# Side-chain replacements in a minibinder against a HEPN domain protein

The target was a HEPN domain-containing protein from the bacterial family Sphingomonadaceae, and the sequence used may represent one domain of it. Its partner was a helical minibinder of 72 residues.

Target sequence: MREQSRNDEDLGVRYLQMALQHGRAARVLLDGNQIEAPFWHCVGHALELSLKALLERQGYDEMDLMHLVNHHLHRAEQYYRARSPDSKLISDEASQLVRELSCYHARLDFRYPCLFPVVSLPEPAGAERVLDVHLTTLADHFGGLTRDRS

Starting binder: SPYLAEMLSEELMDLYVELVTSVMGGASPEYIRKLLQKATDFYDEYRKYDDNETSMAFMVAKNKAEKYLAAN

Co-folded model of the target and the binder:
Amino acid sequence: MREQSRNDEDLGVRYLQMALQHGRAARVLLDGNQIEAPFWHCVGHALELSLKALLERQGYDEMDLMHLVNHHLHRAEQYYRARSPDSKLISDEASQLVRELSCYHARLDFRYPCLFPVVSLPEPAGAERVLDVHLTTLADHFGGLTRDRS
Amino acid sequence: SPYLAEMLSEELMDLYVELVTSVMGGASPEYIRKLLQKATDFYDEYRKYDDNETSMAFMVAKNKAEKYLAAN
């Protein structure tokens, strides 16, 4: 068994648990309405937290994640791949979603009013499916962190 | 030029991350001192183009390297 048994040593698990919560919220928001900014915030933040979970497993601590990654999805993926070039945990589809959202997410465009329209986003339902597969893959890898199946 | 500042920020971030990952990987103190000096020289030379984000990243990398050197 790996050396992971205490809450203060489970930062990666905590990041992934929060990512899963945001993924569930994105799914709920997808069904409704014209609540586009909250939906995209949830997608972007779930990606951010999931990538930070992967980086934490590589040895990056909380200060590294806060100040080297911040909200830059593309940077988080780049750093992860640099130290895990053969990993299959980030699918091509998830990587494409990261590229599509990274600039908007880093600028906080889904959290604050922006003066210019956000005009280059993928189809919401497709993005949610990519996110769901990505989070499920990571949850399985982290030792079976399960989404609520009841 | 805001374009030049953005290009320099990315180069600085790469250097700071290299310093952090070298510490994580247990590189020799001699190598870490050289890399820390290089990062410090770049920070000093280009700080007029830095924003707060890159300055905080430098401080994180510097502090990590200094703690490593003090222990080794």
């Amino acid at each position: 068994m790996r050396e992971q048994s205490r809450n203060d040593e489970d930062l990666g698990v905590r990041y992934l648990q929060m990512a899963l919560q945001h993924g569930r919220a994105a799914r709920v928001l997808l069904d409704g309405n014209q609540i586009e900014a909250p939906f995209w915030h949830c997608v972007g933040h779930a990606l951010e937290l999931s990538l930070k979970a992967l980086l934490e497993r590589q040895g990056y601590d909380e200060m590294d994640l806060m100040h080297l990654v911040n909200h830059h999805l593309h940077r988080a993926e780049q750093y992860y791949r640099a130290r895990s070039p053969d990993s299959k945990l980030i699918s091509d589809e998830a990587s494409q979603l990261v590229r599509e959202l990274s600039c908007y997410h880093a600028r906080l465009d889904f959290r604050y009013p922006c003066l210019f329209p956000v005009v280059s986003l993928p189809e919401p339902a497709g993005a949610e499916r990519v996110l769901d597969v990505h989070l499920t893959t990571l949850a399985d890898h982290f030792g079976g962190l399960t989404r609520d199946r009841s | 030029s805001p374009y030049l500042a953005e290009m320099l920020s990315e180069e600085l971030m790469d250097l700071y991350v290299e310093l952090v990952t070298s510490v994580m990987g247990g590189a020799s103190p001699e190598y870490i001192r050289k890399l820390l000096q290089k990062a410090t020289d770049f920070y000093d030379e280009y700080r007029k183009y830095d924003d707060n984000e890159t300055s905080m990243a430098f401080m994180v990398a510097k502090n990590k390297a200094e703690k490593y050197l003090a222990a080794n």

The site on the target ran from Q58 to R83, across helices and loops. It offered nonpolar surface at Y60, M63, L68, Y79 and A82, acidic groups at D61 and D64, and polar or basic side chains at H67, N70, H72, R75, Q78 and R83.

The starting binder met this site with helices 1 and 3. On helix 1, M13, V17, V20, T21 and M24 supplied the packing, while E10 paired with target R75. On helix 3, M56 and V60 lay against target H67, with the charged E53 and K64 forming salt bridges on either side.

Each round made one replacement in the current lead, the best design up to that point. All structures and binding effects described here came from computation, with nothing measured in a lab.

## Round 1: E53->Q

Computed binding went down with E53->Q, on binder helix 3. The glutamate had formed a hydrogen bond to target H72 and a salt bridge with R75. Glutamine kept the hydrogen bond and rested against target N70, but its neutral amide could not form a salt bridge. Since the side chains are nearly the same shape, the missing charge was the likely cost.

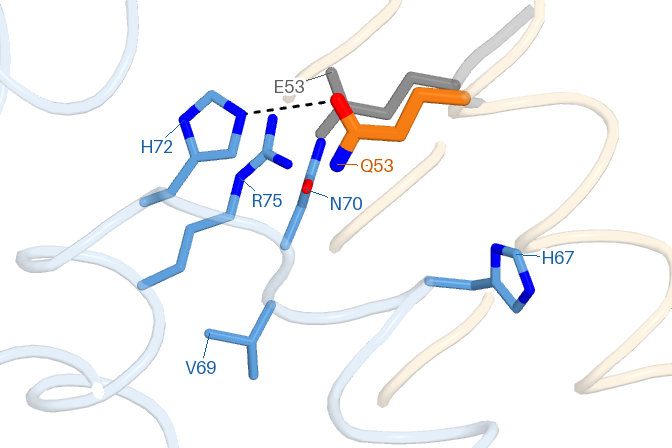
Binder E53->Q, with the old side chain in gray, the new one in orange, and target H67, V69, N70, H72 and R75 in blue. Here and below, any dashes link polar atoms that lie close in one sampled model; the description keeps to bonds found in a majority of the models.

## Round 2: M24->R

On helix 1, M24->R sent computed binding sharply down. Methionine had lain against the target loop at G59 and Y60. The arginine variant could not be placed reliably on the target, so its contacts were unknown. A charged group may have been a poor substitute for a flexible, nonpolar side chain on this loop.

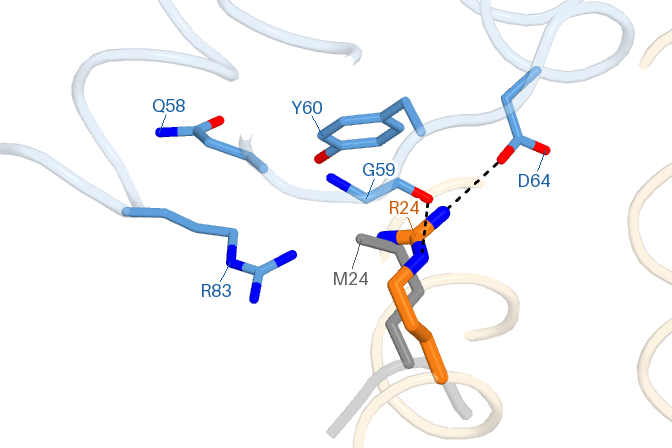
Binder M24->R near target Q58, G59, Y60, D64 and R83.

## Round 3: E53->S

The replacement E53->S lowered computed binding. Where glutamate had reached target H72 and R75, serine made no lasting contact. Serine can form hydrogen bonds, but it is uncharged and was probably too short to span the gap.

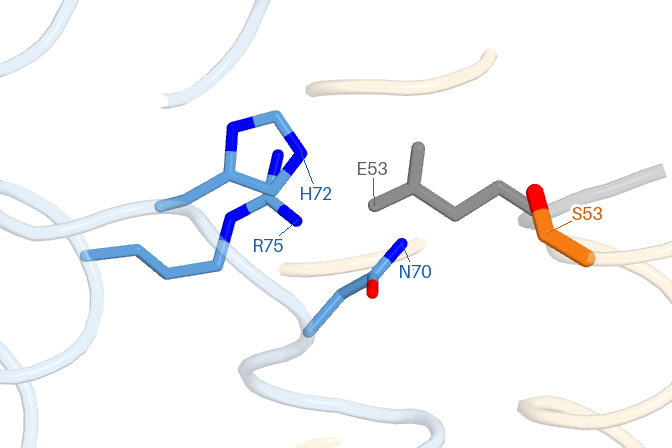
Binder E53->S with target N70, H72 and R75.

## Round 4: V17->Y

With V17->Y on helix 1, computed binding fell. Valine had touched both L68 and Y79 of the target, whereas tyrosine kept only Y79. The larger side chain thus gained no new partner, and its ring or its polar hydroxyl may have been hard to accommodate among these neighbors.

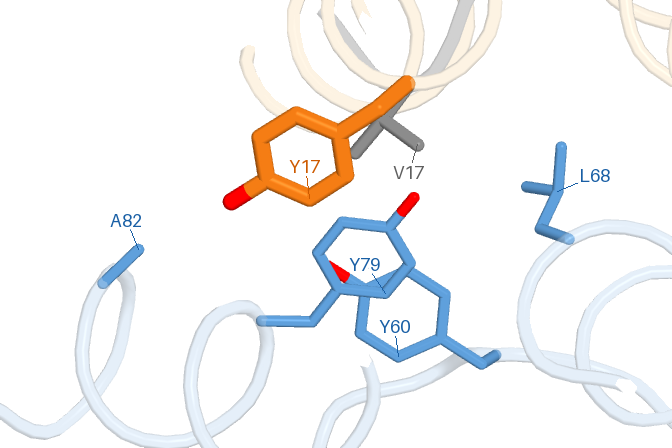
Binder V17->Y among target Y60, L68, Y79 and A82.

## Round 5: T21->D

T21->D left computed binding about level. Threonine, on helix 1, had rested against target Y60. Aspartate formed a hydrogen bond to that tyrosine and touched target R83, while binder V20 also came against Y60. The new arrangement seemed to be worth about as much as the old one, and the current lead kept T21.

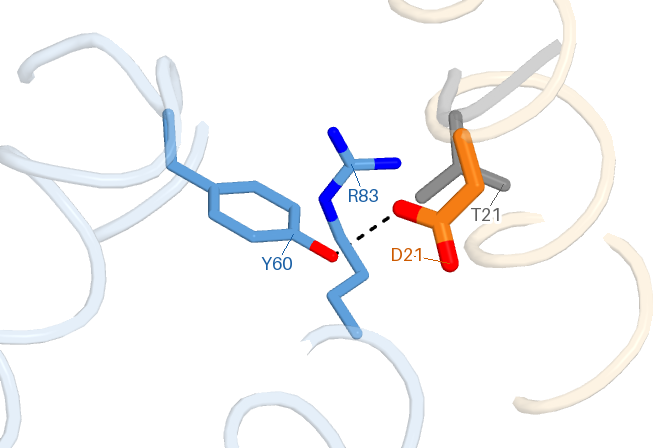
Binder T21->D beside target Y60 and R83.

## Round 6: V20->Y

Computed binding dropped steeply after V20->Y. This helix 1 valine had sat against target L68, a natural pairing of small aliphatic groups. No dependable bound structure emerged for the tyrosine variant. One plausible reading is that the space was too tight for a large ring.

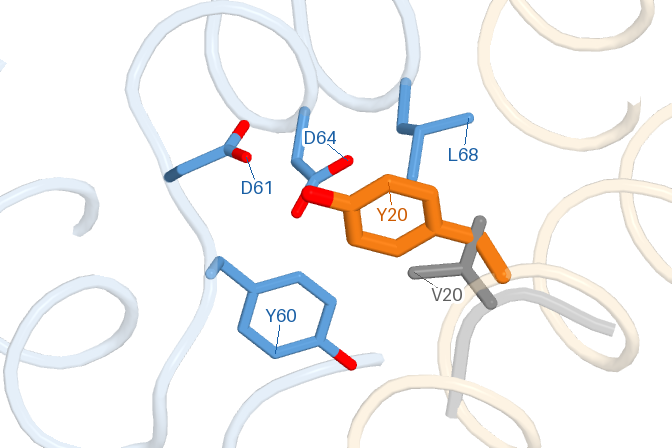
Binder V20->Y, overlaid on the earlier design's pose, with target Y60, D61, D64 and L68.

## Round 7: E53->F

E53->F brought a large fall in computed binding. Phenylalanine could supply neither the glutamate's hydrogen bond to target H72 nor its salt bridge with R75, and the variant's position on the target was uncertain. It fared worse than glutamine or serine, suggesting that ring bulk added to the cost of losing the charge.

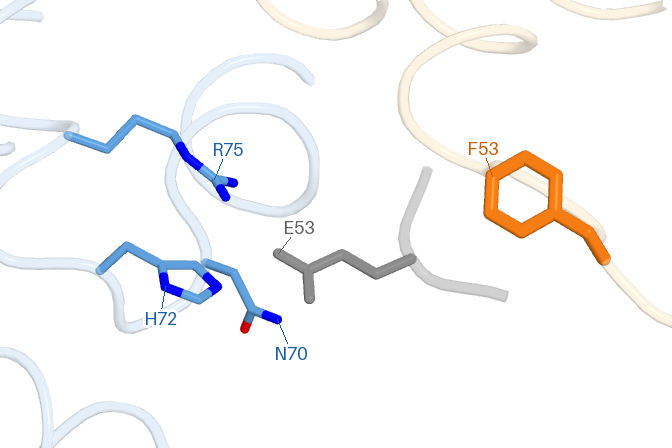
Binder E53->F, superimposed on the earlier design's pose, with target N70, H72 and R75.

## Round 8: M56->Q

Computed binding was essentially unchanged by M56->Q on helix 3. Methionine had leaned on target H67, and glutamine, which is similar in length, kept that contact and added a hydrogen bond to it. Such a bond can bring little net gain because both partners must give up bonds to water. The starting design remained the current lead.

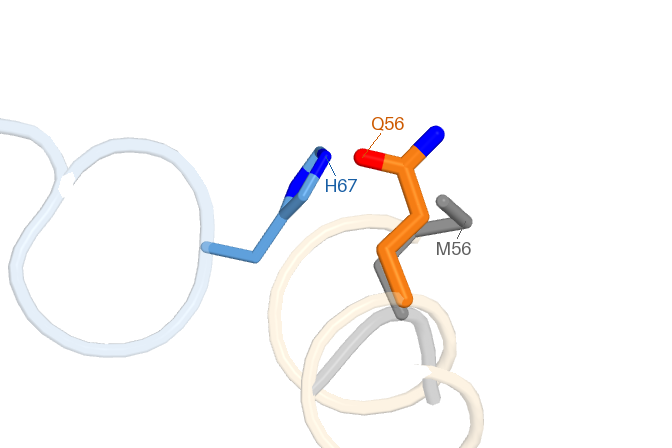
Binder M56->Q next to target H67.

## Round 9: M13->F

On helix 1, M13->F raised computed binding. Methionine had touched target L68 and R75, while phenylalanine lay against R75 alone. An aromatic face can pair well with arginine's flat, positively charged end, which may explain the gain.

Contacts also shifted elsewhere. Binder V17 left target L68 and met Q78, binder V20 reached target Y79, and binder T21 reached target A82. Binder K64 lost its salt bridge with target D61. This broader adjustment may have contributed too, and the F13 variant became the current lead.

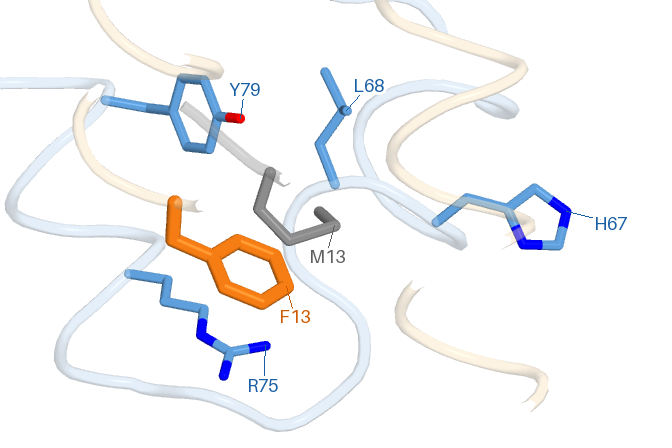
Binder M13->F with target H67, L68, R75 and Y79.

## Round 10: D50->F

D50->F, in a binder loop, took computed binding down. Neither side chain held a steady contact with the target. Elsewhere, binder T21 gained target Y79, but binder D14 lost a hydrogen bond to target Q78, binder V17 lost its packing there, and binder E53 lost its salt bridge with target R75. The effect was probably indirect, perhaps through the way the loop positioned the helices.

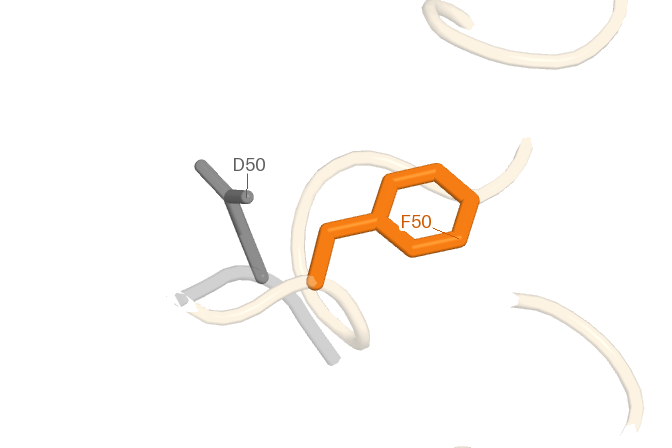
Binder D50->F, with no target residue near enough to draw.

## Round 11: V60->F

Computed binding went far down with V60->F on helix 3. In the current lead, valine sat against target H67 and L68. Phenylalanine reached target M63 and D64 as well, but binder M56 lost its hold on H67. The ring probably crowded a closely fitting region, so touching more of the target did not mean fitting it better.

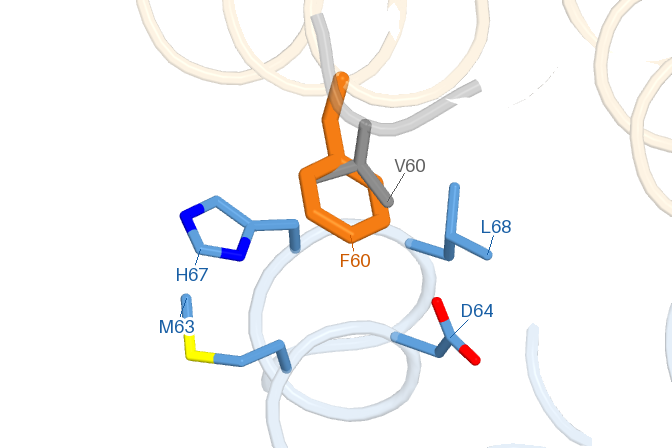
Binder V60->F with target M63, D64, H67 and L68.

## Round 12: Y31->K

After Y31->K on helix 2, computed binding went up. Neither tyrosine nor lysine made a lasting contact with the target, so local contacts did not explain the result. Elsewhere, binder E10 formed a salt bridge with target R75 and binder T21 settled against target Y79, though how the replacement led to this was unclear. K31 joined F13 in the current lead.

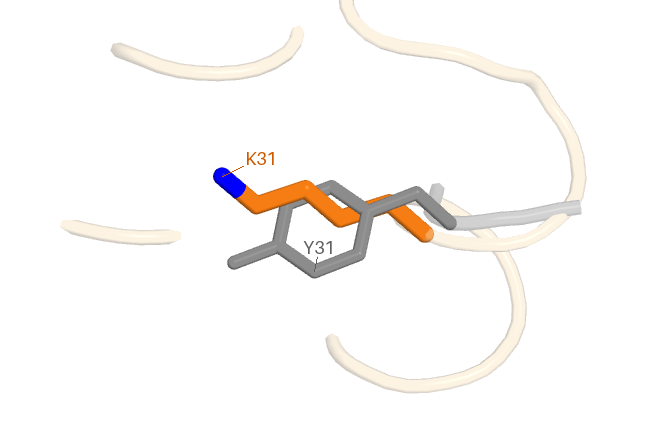
Binder Y31->K, with no target residue within drawing distance.

## Round 13: D50->F

Made in the design carrying F13 and K31, D50->F reduced computed binding. The loop position still had no steady partner on the target. Binder F13 gained target Q78 and Y79, and binder M24 gained a backbone hydrogen bond to target R83. However, binder D14 and V17 let go of Q78, and binder T21 left R83. Losing the D14 and V17 contacts was common to both D50->F rounds and may have mattered.

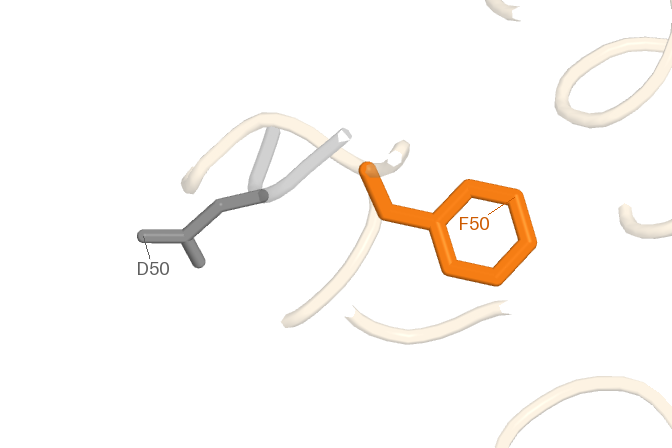
Binder D50->F, too far from the target for any of its residues to appear.

## Round 14: E53->I

Computed binding declined with E53->I. In this lead, the glutamate formed hydrogen bonds to target N70 and H72 and lay against the H72 ring. Isoleucine only grazed N70. The modelled lead showed no salt bridge from E53 at this stage, which suggested that the glutamate's hydrogen bonds had value of their own.

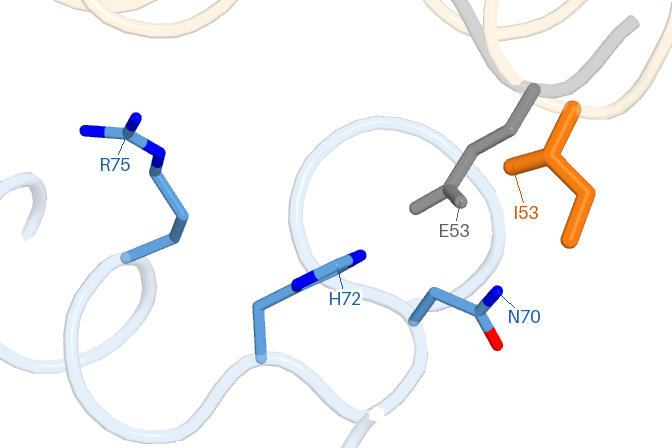
Binder E53->I near target N70, H72 and R75.

## Round 15: E53->A

E53->A moved computed binding down. Cutting the side chain back to a methyl group removed the hydrogen bonds to target N70 and H72 and left no stable contact. Alanine suits helices and is unlikely to clash, so the loss most likely reflected what the glutamate had been contributing.

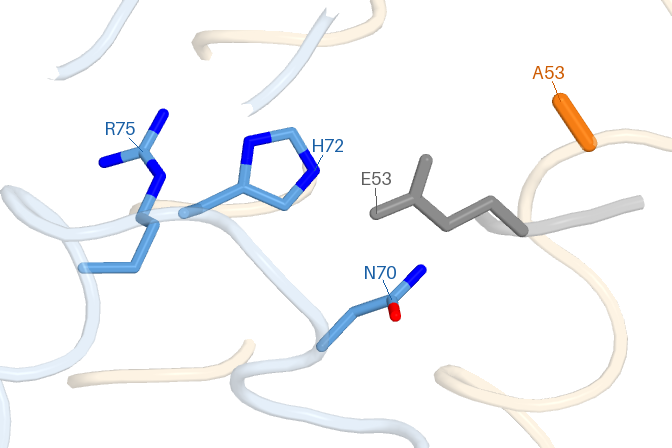
Binder E53->A alongside target N70, H72 and R75.

## Round 16: V17->F

Computed binding rose with V17->F. Valine had touched target Q78 and Y79, and phenylalanine kept both while extending to A82. The added nonpolar packing apparently outweighed the loss of binder D14's hydrogen bond to target Q78 and binder T21's contact with target R83. F17 was carried into the current lead.

Tyrosine at this position had lowered computed binding in round 4. Its hydroxyl might account for the difference, but that round also preceded F13 and K31, and residue 17 had since shifted from target L68 toward Q78. The comparison could not separate these explanations.

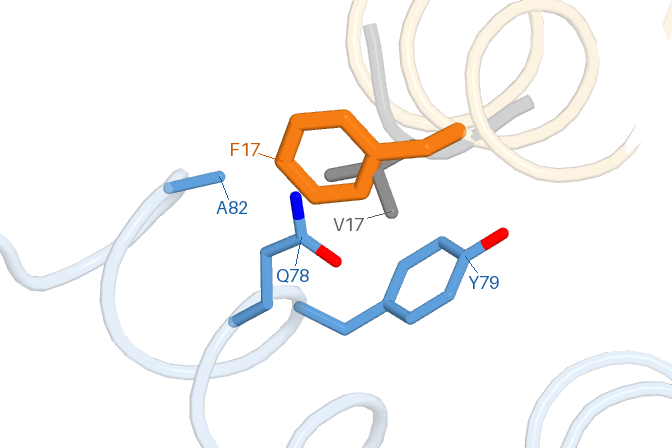
Binder V17->F beside target Q78, Y79 and A82.

## Round 17: V60->T

With V60->T, computed binding held about steady. Valine had touched target M63, H67 and L68. Threonine gave up M63, kept the others and formed a hydrogen bond to H67. It shares valine's small, branched shape, so alongside round 11 this suggested that size mattered more than polarity here. The current lead kept valine.

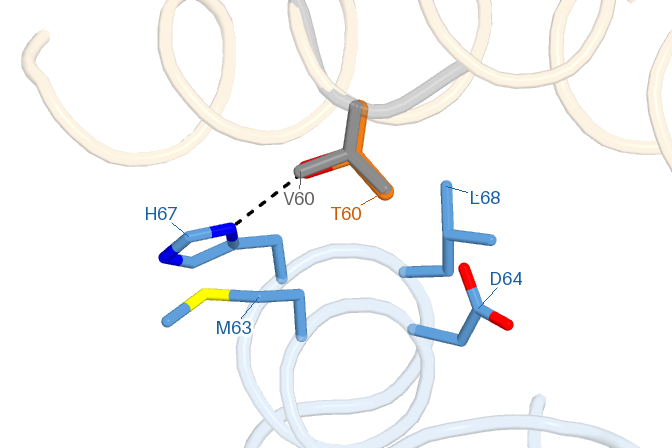
Binder V60->T among target M63, D64, H67 and L68.

## Round 18: E53->H

E53->H drove computed binding down a long way. Glutamate had formed hydrogen bonds to target N70 and H72 and a salt bridge with R75. Histidine merely brushed N70, and a new contact between binder F13 and target Q78 did not compensate. Like phenylalanine, it put a rigid ring where a flexible, acidic side chain seemed to fit best.

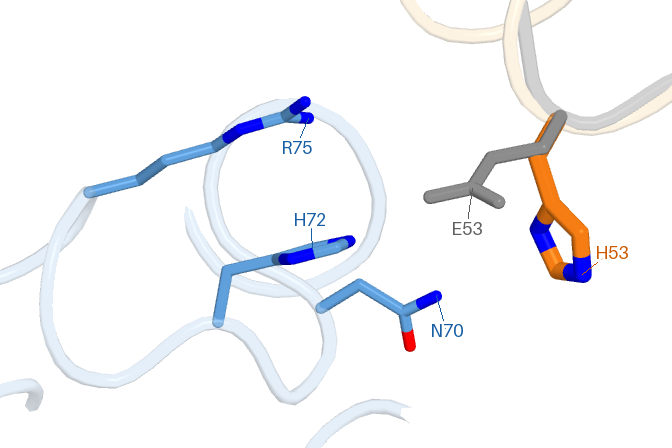
Binder E53->H with target N70, H72 and R75.

## Round 19: A61->F

Computed binding fell heavily with A61->F on helix 3. Alanine had made only a glancing contact with target L68, and phenylalanine found no steady partner. So small a change in contacts did not explain so large a drop. The ring may have disturbed the packing of the binder's own helices.

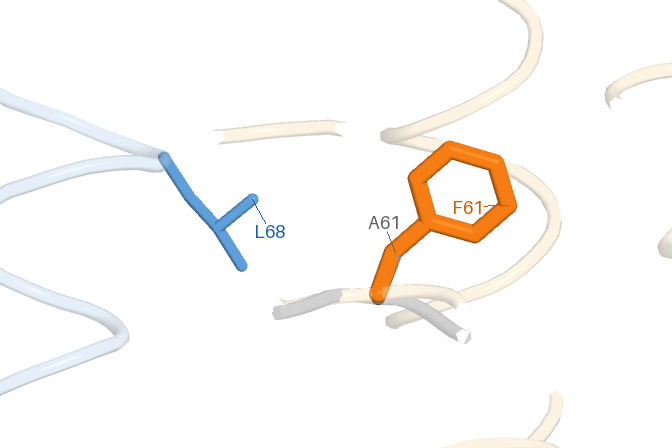
Binder A61->F near target L68.

## The resulting design: M13->F, V17->F and Y31->K

The best design in the series carried M13->F, V17->F and Y31->K. Its computed binding was far above that of the starting binder, and its interface was predicted with confidence.

Final binder: SPYLAEMLSEELFDLYFELVTSVMGGASPEKIRKLLQKATDFYDEYRKYDDNETSMAFMVAKNKAEKYLAAN

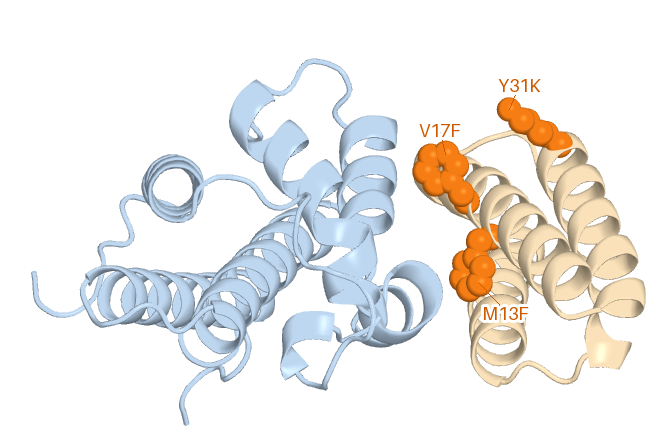
The whole final complex, with the target in pale blue, the binder in pale orange, and the changed side chains F13, F17 and K31 as orange spheres.

## What the predictions favored

Along binder helix 1, the predictions favored a largely nonpolar face, with phenylalanine at 13 against target R75 and another at 17 against target Q78, Y79 and A82. Beside them, a compact V20 met target L68 and Y79, and a flexible M24 covered target G59, Y60 and R83. Binder T21 touched target Y79 and A82, and that position had tolerated aspartate in the starting design.

On helix 3, the clearest preference was for glutamate at 53, whose reach and charge suited target N70, H72 and R75. Every alternative tried there lowered computed binding. Position 56 accepted methionine or glutamine against target H67, and position 60 accepted a small, branched valine or threonine against target H67 and L68. Binder K64 paired with target D64, though it was never varied.

The predictions argued against arginine at binder position 24, tyrosine at 17 in the starting design, phenylalanine in the loop at 50, and large rings at 20, 53, 60 and 61. They favored lysine over tyrosine at 31, away from the interface, for reasons that stayed unclear. Overall, they rewarded added aromatic bulk at 13 and 17, small side chains around target L68, and a glutamate facing the target's N70, H72 and R75.